# Mutating a minibinder against a DNA-directed RNA polymerase

The target is a DNA-directed RNA polymerase from a marine sediment metagenome, or possibly one domain of it.

Target sequence: MMLSIHNMLLPSCGEPIVTPTLDMVFGCYYLTTISPGAKGEGTILGSFGEAKLTYELGAIDLRAEIEVRDQQRGGQRVRTSVGRIIFNEVLPPKLDFYNKAIDKSSLKQIVTDCYRLLSNEDMAAVLDDLKQLGFYYATKSVDCFLVLALVA

Starting binder sequence: ESLIDLYDKMYDAVDNGDEKKIYKILDKIDAKSGNDADDFIFEFLMAYQNDRESAKKVIKKYKKKLQ

Folding the sequences together gives this model.
């Protein structure tokens, strides 16, 4: 028996009301939103790869604002998050780095631009990656919310 | 060929699993609808990655909007 709030919220929110498209939109938005005061806020890192490793080791939060050198764009320092780095990795390299919270309108534009830019095979791969990314982080966002509600 | 005809052809292509034809028809819908196609392209592609029945529902939804 998992958390009672988790069981009640997930079936109600996920199955009857939320379509796969809506889950994906929510997960991408959660992933790319900066959470002020999150663990590791202000950490300075030398590459996107180092930022992801630091997150995987638990030293910084997924949504903490960090300062990272963008090695693909001349080592320019950008204020971003690991969540935004992860999101942009599923996109074709021809697209610029989207350093913003990705809402439904942004996601729609990204998907239609990819469709017009990519071969059918590459488009299918991007869609599958976006779907998996959105589902994973939609689930993760609900679990985080339930934990906060229990502690309050 | 009308946008309704394209939606009908898309429904049949999805039902038959003809992926090459699906993308060909999608290109035609994109060309014919201009910026209005973005909503259909987004919803259809997201649904099609899930399953054929979800994709068919999107096609019916957008066809109904033309009536």
């Amino acid at each position: 028996m998992m958390l009672s709030i988790h069981n009640m919220l997930l079936p109600s929110c996920g199955e009857p009301i939320v379509t796969p498209t809506l889950d994906m939109v929510f997960g991408c938005y959660y992933l790319t939103t900066i959470s002020p005061g999150a663990k590791g806020e202000g950490t300075i890192l030398g590459s996107f790869g180092e930022a992801k490793l630091t997150y995987e080791l638990g030293a910084i939060d997924l949504r903490a604002e960090i300062e990272v050198r963008d090695q693909q764009r001349g080592g320019q320092r950008v204020r971003t998050s690991v969540g935004r780095i992860i999101f942009n990795e599923v996109l074709p390299p021809k697209l610029d780095f989207y350093n913003k919270a990705i809402d439904k309108s942004s996601l729609k534009q990204i998907v239609t631009d990819c469709y017009r830019l990519l071969s059918n095979e590459d488009m299918a791969a991007v869609l599958d990656d976006l779907k998996q990314l959105g589902f994973y982080y939609a689930t993760k966002s609900v679990d985080c919310f339930l934990v906060l509600a229990l502690v309050a | 060929e009308s946008l309704i005809d394209l939606y009908d052809k898309m429904y049949d292509a999805v039902d038959n699993g003809d992926e090459k034809k699906i993308y060909k028809i999608l290109d035609k819908i994109d060309a014919k609808s201009g910026n209005d196609a973005d909503d259909f392209i987004f919803e259809f592609l997201m649904a099609y990655q899930n399953d054929r029945e979800s994709a068919k529902k999107v096609i019916k939804k957008y066809k109904k909007k033309l009536q």

All structures and binding effects here are computed rather than measured, so they may be mistaken.

## 1. L26R and S33L

In the starting binder, the first incumbent, L26 rests against target Y115, while S33, also on helix 2, makes no lasting contact. What happens to binding if I introduce L26R and S33L?

Predicted binding drops sharply, so the starting design stays. R26 keeps target Y115 and hydrogen-bonds to target N120, but the binder shifts, losing contacts from Y23 and the D27 backbone to target Y115, and from M46 to target L127. The shift may explain the drop, though neither mutation can be blamed alone.

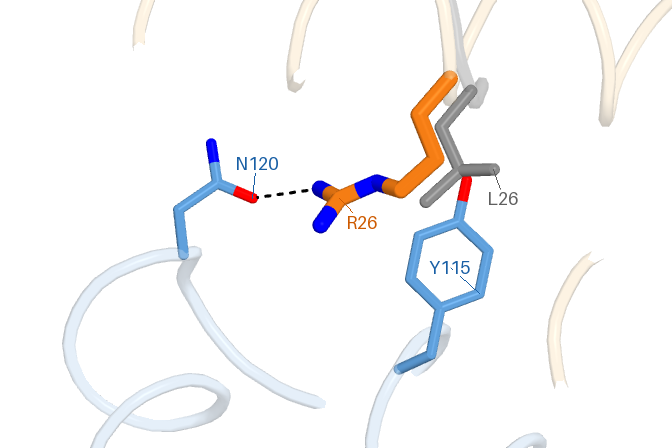
L26R beside target Y115 and N120, with the old side chain gray, the new one orange and target residues blue. Here and below, any dashes link polar atoms that lie close in one sampled model; a bond that most other predictions lack is treated as absent in the text.

## 2. M10A and L26R

Binder M10, on helix 1, has no regular target partner, and L26 touches target Y115. Is it fair to claim that the M10A and L26R mutant beats the incumbent?

Yes, it is predicted to bind better and becomes the incumbent. A10 stays out of the interface, while R26 touches target Y115 and hydrogen-bonds to target N120. Binder D30 and N50 gain contacts with target Y115 and K131 respectively, though some others disappear. Arginine's long stem and polar tip plausibly suit this spot, but M10A may also contribute.

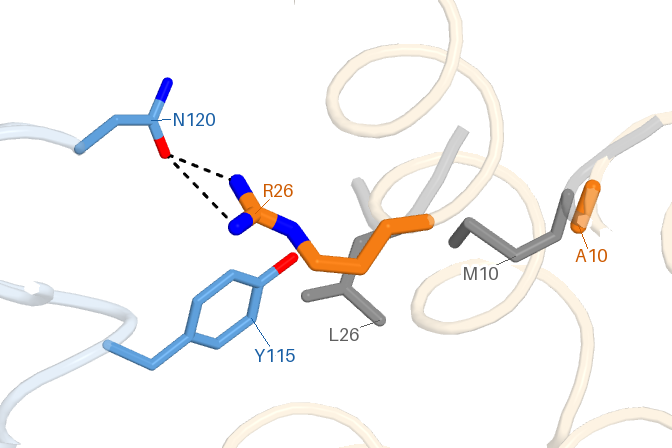
The M10A and L26R mutations, shown with target Y115 and N120.

## 3. D38P and M46L

On binder helix 3, D38 touches target T112 and forms a salt bridge with target R116, while M46 meets target M24. If I need to at least match the incumbent, does D38P with M46L clear that bar?

Yes, it surpasses it in the predictions, and both mutations carry forward. P38 gives up the salt bridge and sits against target K108 and T112. L46 reaches target T21, M24, L127 and K131, and binder L45 picks up target M123. Proline may steady the start of the helix and leucine may fit more snugly, but their effects cannot be separated.

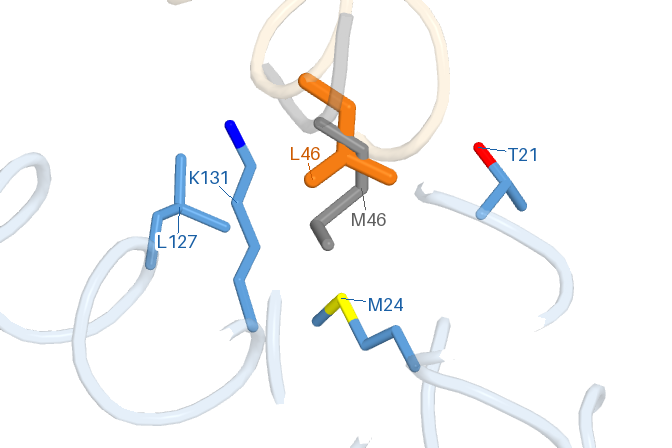
M46L among target T21, M24, L127 and K131.

## 4. D30K and F42L

Binder D30 touches target Y115 and pairs with target R116, while F42 nestles among target T21, L107, K108 and V111. How does binding respond to D30K and F42L?

Computed binding falls steeply, and the mutant cannot be placed reliably on the target. Lysine probably repels target R116, and leucine may fill less space than the ring does. Either could be responsible.

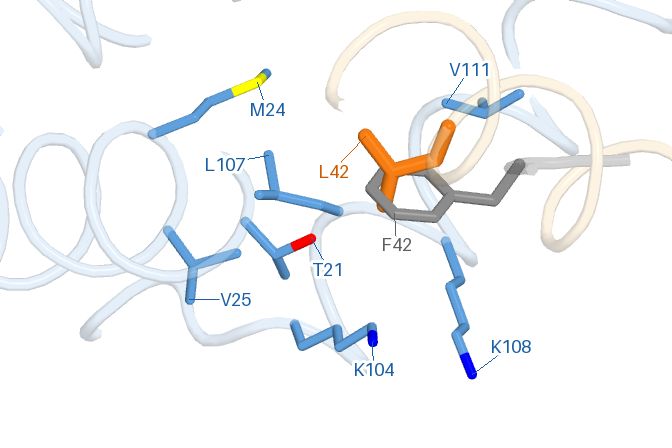
F42L with nearby target residues, including T21, L107, K108 and V111.

## 5. L45Q

Binder L45 lies against target Y115, M123 and L127. Would you agree that L45Q makes a better binder than the incumbent?

No, it is expected to bind far worse. Q45 still meets target M123 and L127 but loses Y115, and binder I41 and L46 lose target T112 and T21 respectively. A polar amide is probably costly to bury in this greasy patch.

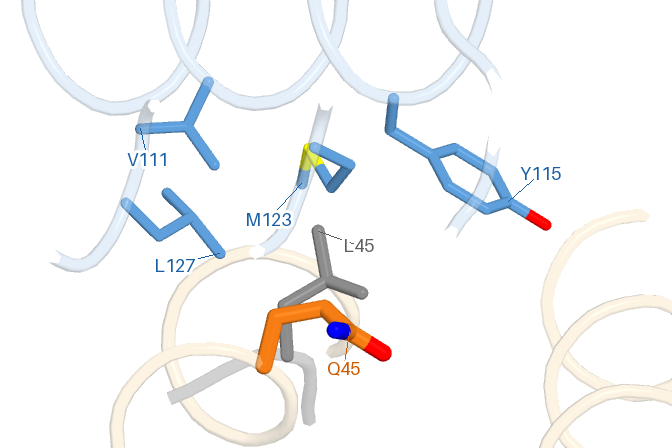
L45Q facing target V111, Y115, M123 and L127.

## 6. Y23Q and I41Y

Binder Y23 touches target N120, and I41 sits against target T112 and Y115. Is the Y23Q and I41Y mutant at least as good as the incumbent?

No, its modelled binding falls far short, and no trustworthy bound arrangement emerges. Tyrosine may be too bulky for the space that isoleucine occupies, although losing the ring at binder position 23 could matter too.

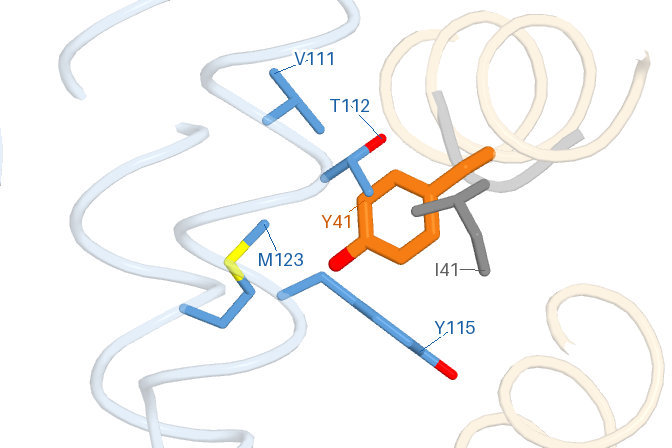
I41Y near target V111, T112, Y115 and M123.

## 7. F42V

The ring of binder F42 contacts target T21, L107, K108 and V111. Suppose I introduce F42V alone: what happens to binding?

It is predicted to decrease greatly. V42 reaches only target K108 and V111, while binder I41 loses target T112 and binder L45 loses target M123. Valine is hydrophobic too, so the site seems to need size as well. Its weaker taste for helices may add to the cost.

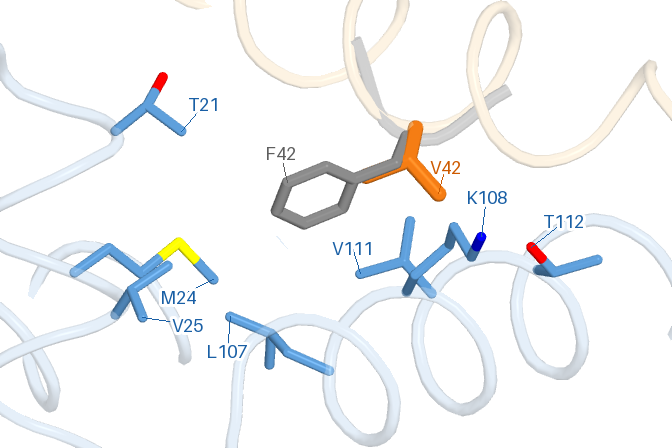
F42V amid target residues including T21, L107, K108 and V111.

## 8. P38K

Binder P38 leans on target K108 and T112. Does the claim that P38K improves on the incumbent hold up?

No, the mutant is computed to bind worse. K38 touches target T112 and hydrogen-bonds to target Q109, but leaves target K108. Binder I41 and L45 again lose target T112 and M123. A positive charge near the target's lysine, or the loss of proline's rigidity, may outweigh the new bond.

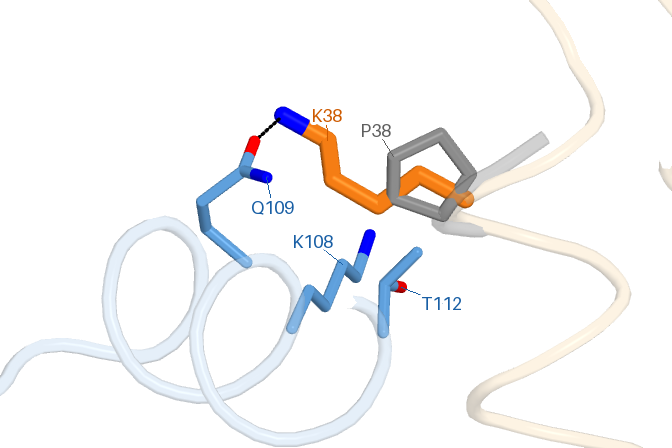
P38K next to target K108, Q109 and T112.

## 9. F42R

F42R replaces the binder ring that lies among target T21, L107, K108 and V111. I need binding no weaker than the incumbent's, so does this mutant qualify?

No, it misses by a wide margin in the predictions, and its position on the target is uncertain. Arginine is large, but it would bring a positive charge into a mostly nonpolar site bordered by target K108, which is likely unfavorable.

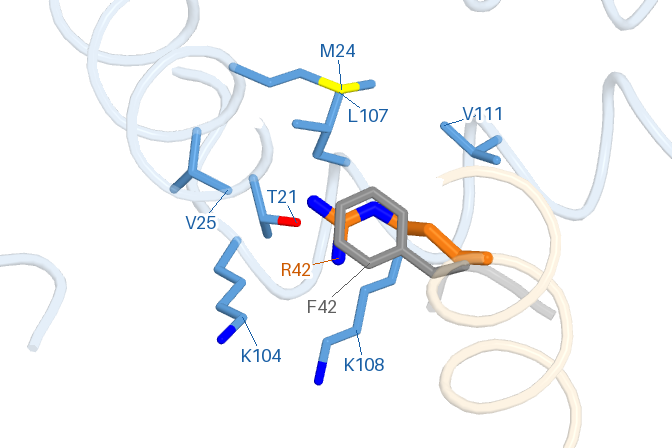
F42R laid onto the incumbent's pose, near target T21, K104, L107, K108 and V111.

## 10. F42Q and L46Y

Binder F42 meets target T21, L107, K108 and V111, and a helical turn away L46 meets target T21, M24, L127 and K131. What do F42Q and L46Y together do to binding?

Modelled binding weakens severely. Q42 retains only target K108, while Y46 keeps target T21, M24 and L127 but loses K131. The lost nonpolar packing at binder position 42 is a likely cause, echoing F42V, though the tyrosine is not tested separately.

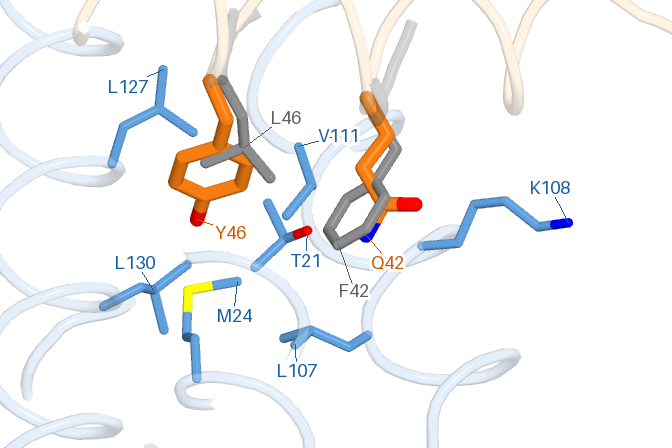
F42Q and L46Y with target residues including T21, M24, K108, V111 and L127.

## 11. R26L and D30A

Binder R26 and D30 both touch target Y115, with R26 hydrogen-bonded to target N120 and D30 salt-bridged to target R116. If someone says R26L with D30A binds better than the incumbent, should I agree?

No, the prediction is much weaker binding. L26 keeps only target Y115, and A30 has no persistent contact. Binder Y23 regains target Y115, but Q49 loses its hydrogen bond to the backbone of target A124. Removing polar links from helix 2 probably loosens the interface, though each mutation's share is unknown.

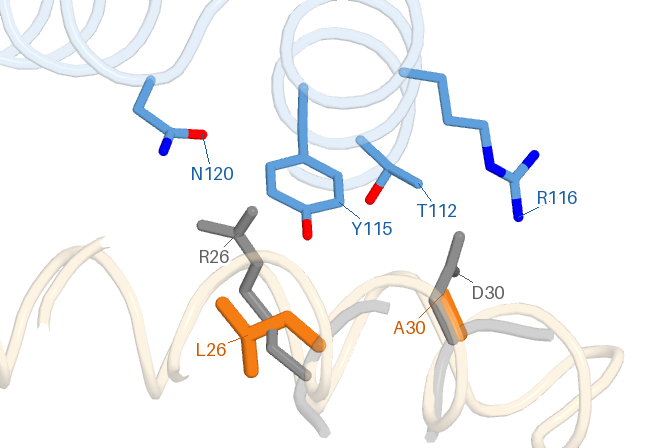
R26L and D30A opposite target T112, Y115, R116 and N120.

## 12. R26M and L46G

Binder R26 engages target Y115 and N120, and L46 covers target T21, M24, L127 and K131. Does a mutant with R26M and L46G measure up to the incumbent?

No, its expected binding is far weaker. M26 touches target Y115 without bonding to N120, and G46 offers just a backbone hydrogen bond to target K131. Some contacts appear elsewhere, but glycine likely leaves a hollow and makes helix 3 less stable. Losing the arginine may compound this.

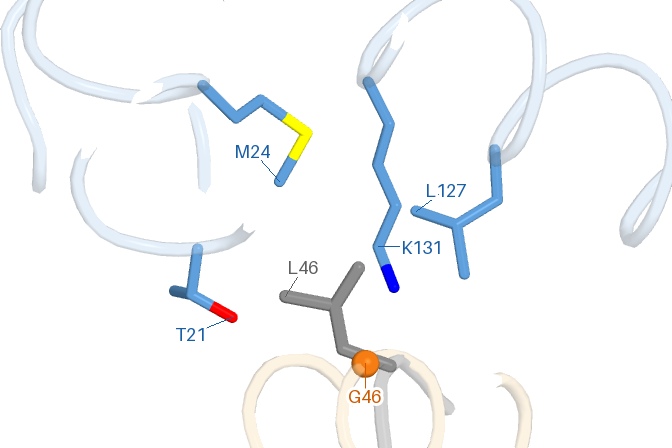
L46G beside target T21, M24, L127 and K131.

## 13. Y23L and P38V

Binder Y23 rests on target N120, and P38 on target K108 and T112. Where does binding go if I make Y23L and P38V?

Predicted binding goes down. L23 still touches target N120, V38 keeps proline's partners and adds target Q109, and binder L45 loses target M123. These small changes do not clearly explain the result, though valine may shape the start of the helix less well than proline.

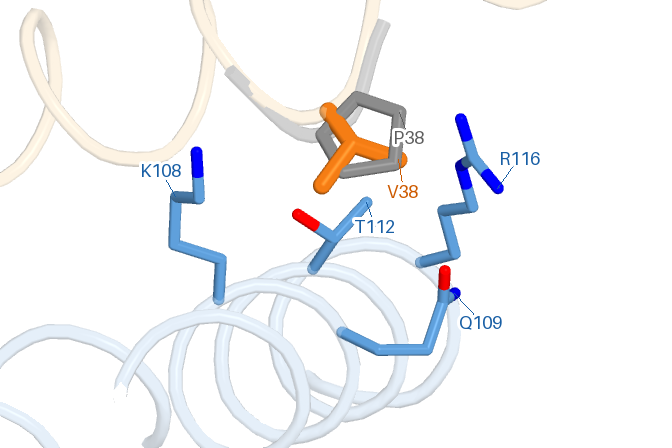
P38V alongside target K108, Q109, T112 and R116.

## 14. S33L

Binder S33, at the end of helix 2, has no stable contact with the target. Would you accept the claim that S33L alone outdoes the incumbent?

Yes, it is computed to bind better and becomes the incumbent. L33 makes no lasting target contact either, but the backbone of neighboring G34 now hydrogen-bonds to target R116, and binder P38 adds target Q109. Leucine may act indirectly, by settling the loop between the helices. Context evidently matters, since mutant 1 also has R26 and L33 yet fares badly without M10A, D38P and M46L.

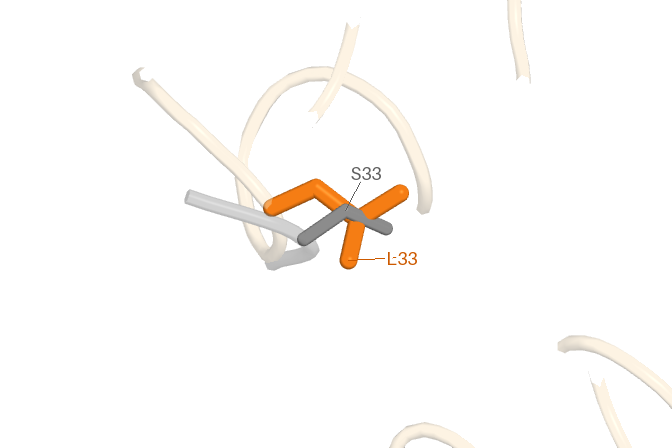
S33L, with no target residue close enough to be drawn.

## 15. D39R

Binder D39 forms a salt bridge with target K108. With the new incumbent as the bar, does D39R clear it?

No, it falls well below it in predicted binding, and the bound structure is too uncertain to interpret. Reversing the charge probably turns attraction to target K108 into repulsion.

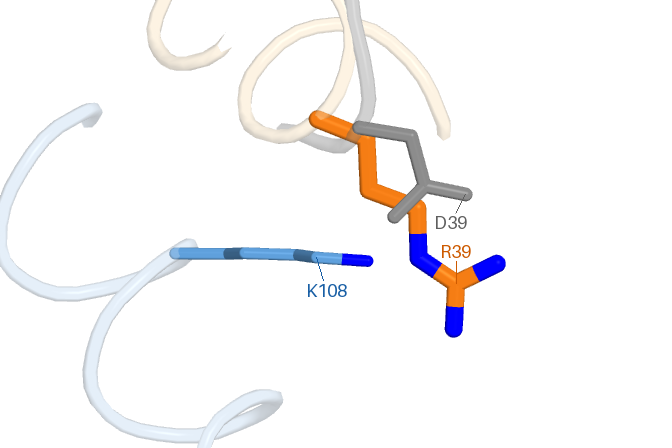
D39R laid onto the incumbent's pose, beside target K108.

## 16. P38L

Binder P38 now sits against target K108, Q109 and T112. What becomes of binding with P38L?

Computed binding drops heavily, leaving no dependable placement from which to read contacts. As with lysine and valine, the likely trouble is losing a compact, rigid residue where helix 3 begins.

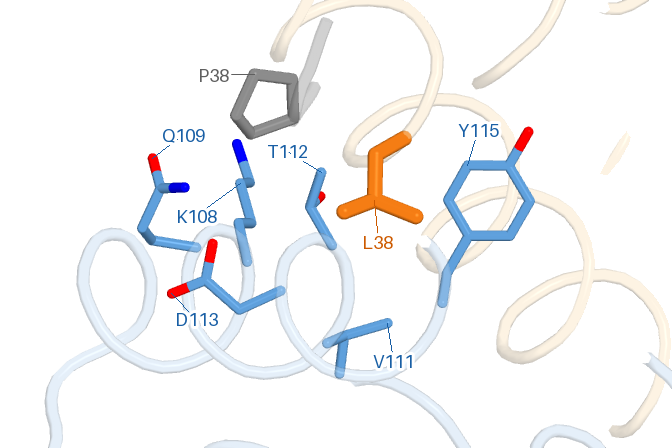
P38L among target residues including K108, Q109 and T112.

## What does this target want from a binder?

The best design overall is mutant 14, which carries M10A, L26R, S33L, D38P and M46L. It is predicted to bind far better than the start, with a confidently modelled interface.

Final binder sequence: ESLIDLYDKAYDAVDNGDEKKIYKIRDKIDAKLGNDAPDFIFEFLLAYQNDRESAKKVIKKYKKKLQ

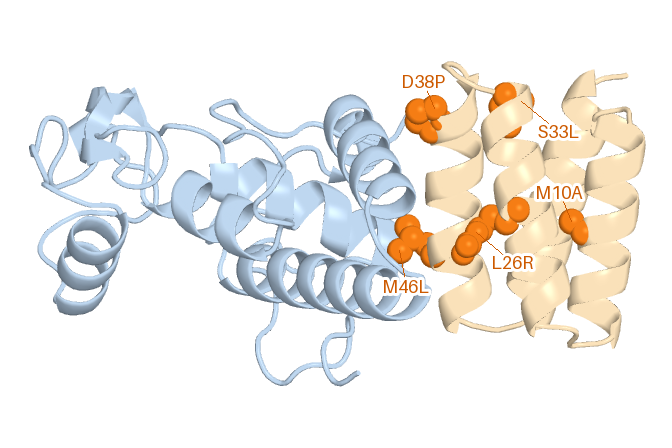
The final complex, with the target pale blue, the binder pale orange and side chains that differ from the start as orange spheres.

The predictions favor a hydrophobic face on binder helix 3. Its large aromatic F42 meets target L107, K108 and V111. Aliphatic side chains complete it: I41 against target T112 and Y115, L45 against target Y115 and M123, and L46 against target M24, L127 and K131. Proline is preferred at binder position 38.

Around this face, they favor complementary polar groups: acidic binder D30 and D39 opposite target R116 and K108, and R26 reaching target N120. Binder D27 hydrogen-bonds to target Y115, and Q49 to target A124, D128 and K131, though neither is tested by mutation. Leucine at binder position 33 appears to help indirectly, given the other retained changes.

The predictions disfavor shrinking or charging binder F42, making L45 polar, replacing P38 and reversing the charge of D39. Lysine at binder position 30, tyrosine at 41, glycine at 46 and nonpolar replacements for R26 also look risky, although that evidence comes only from paired mutations.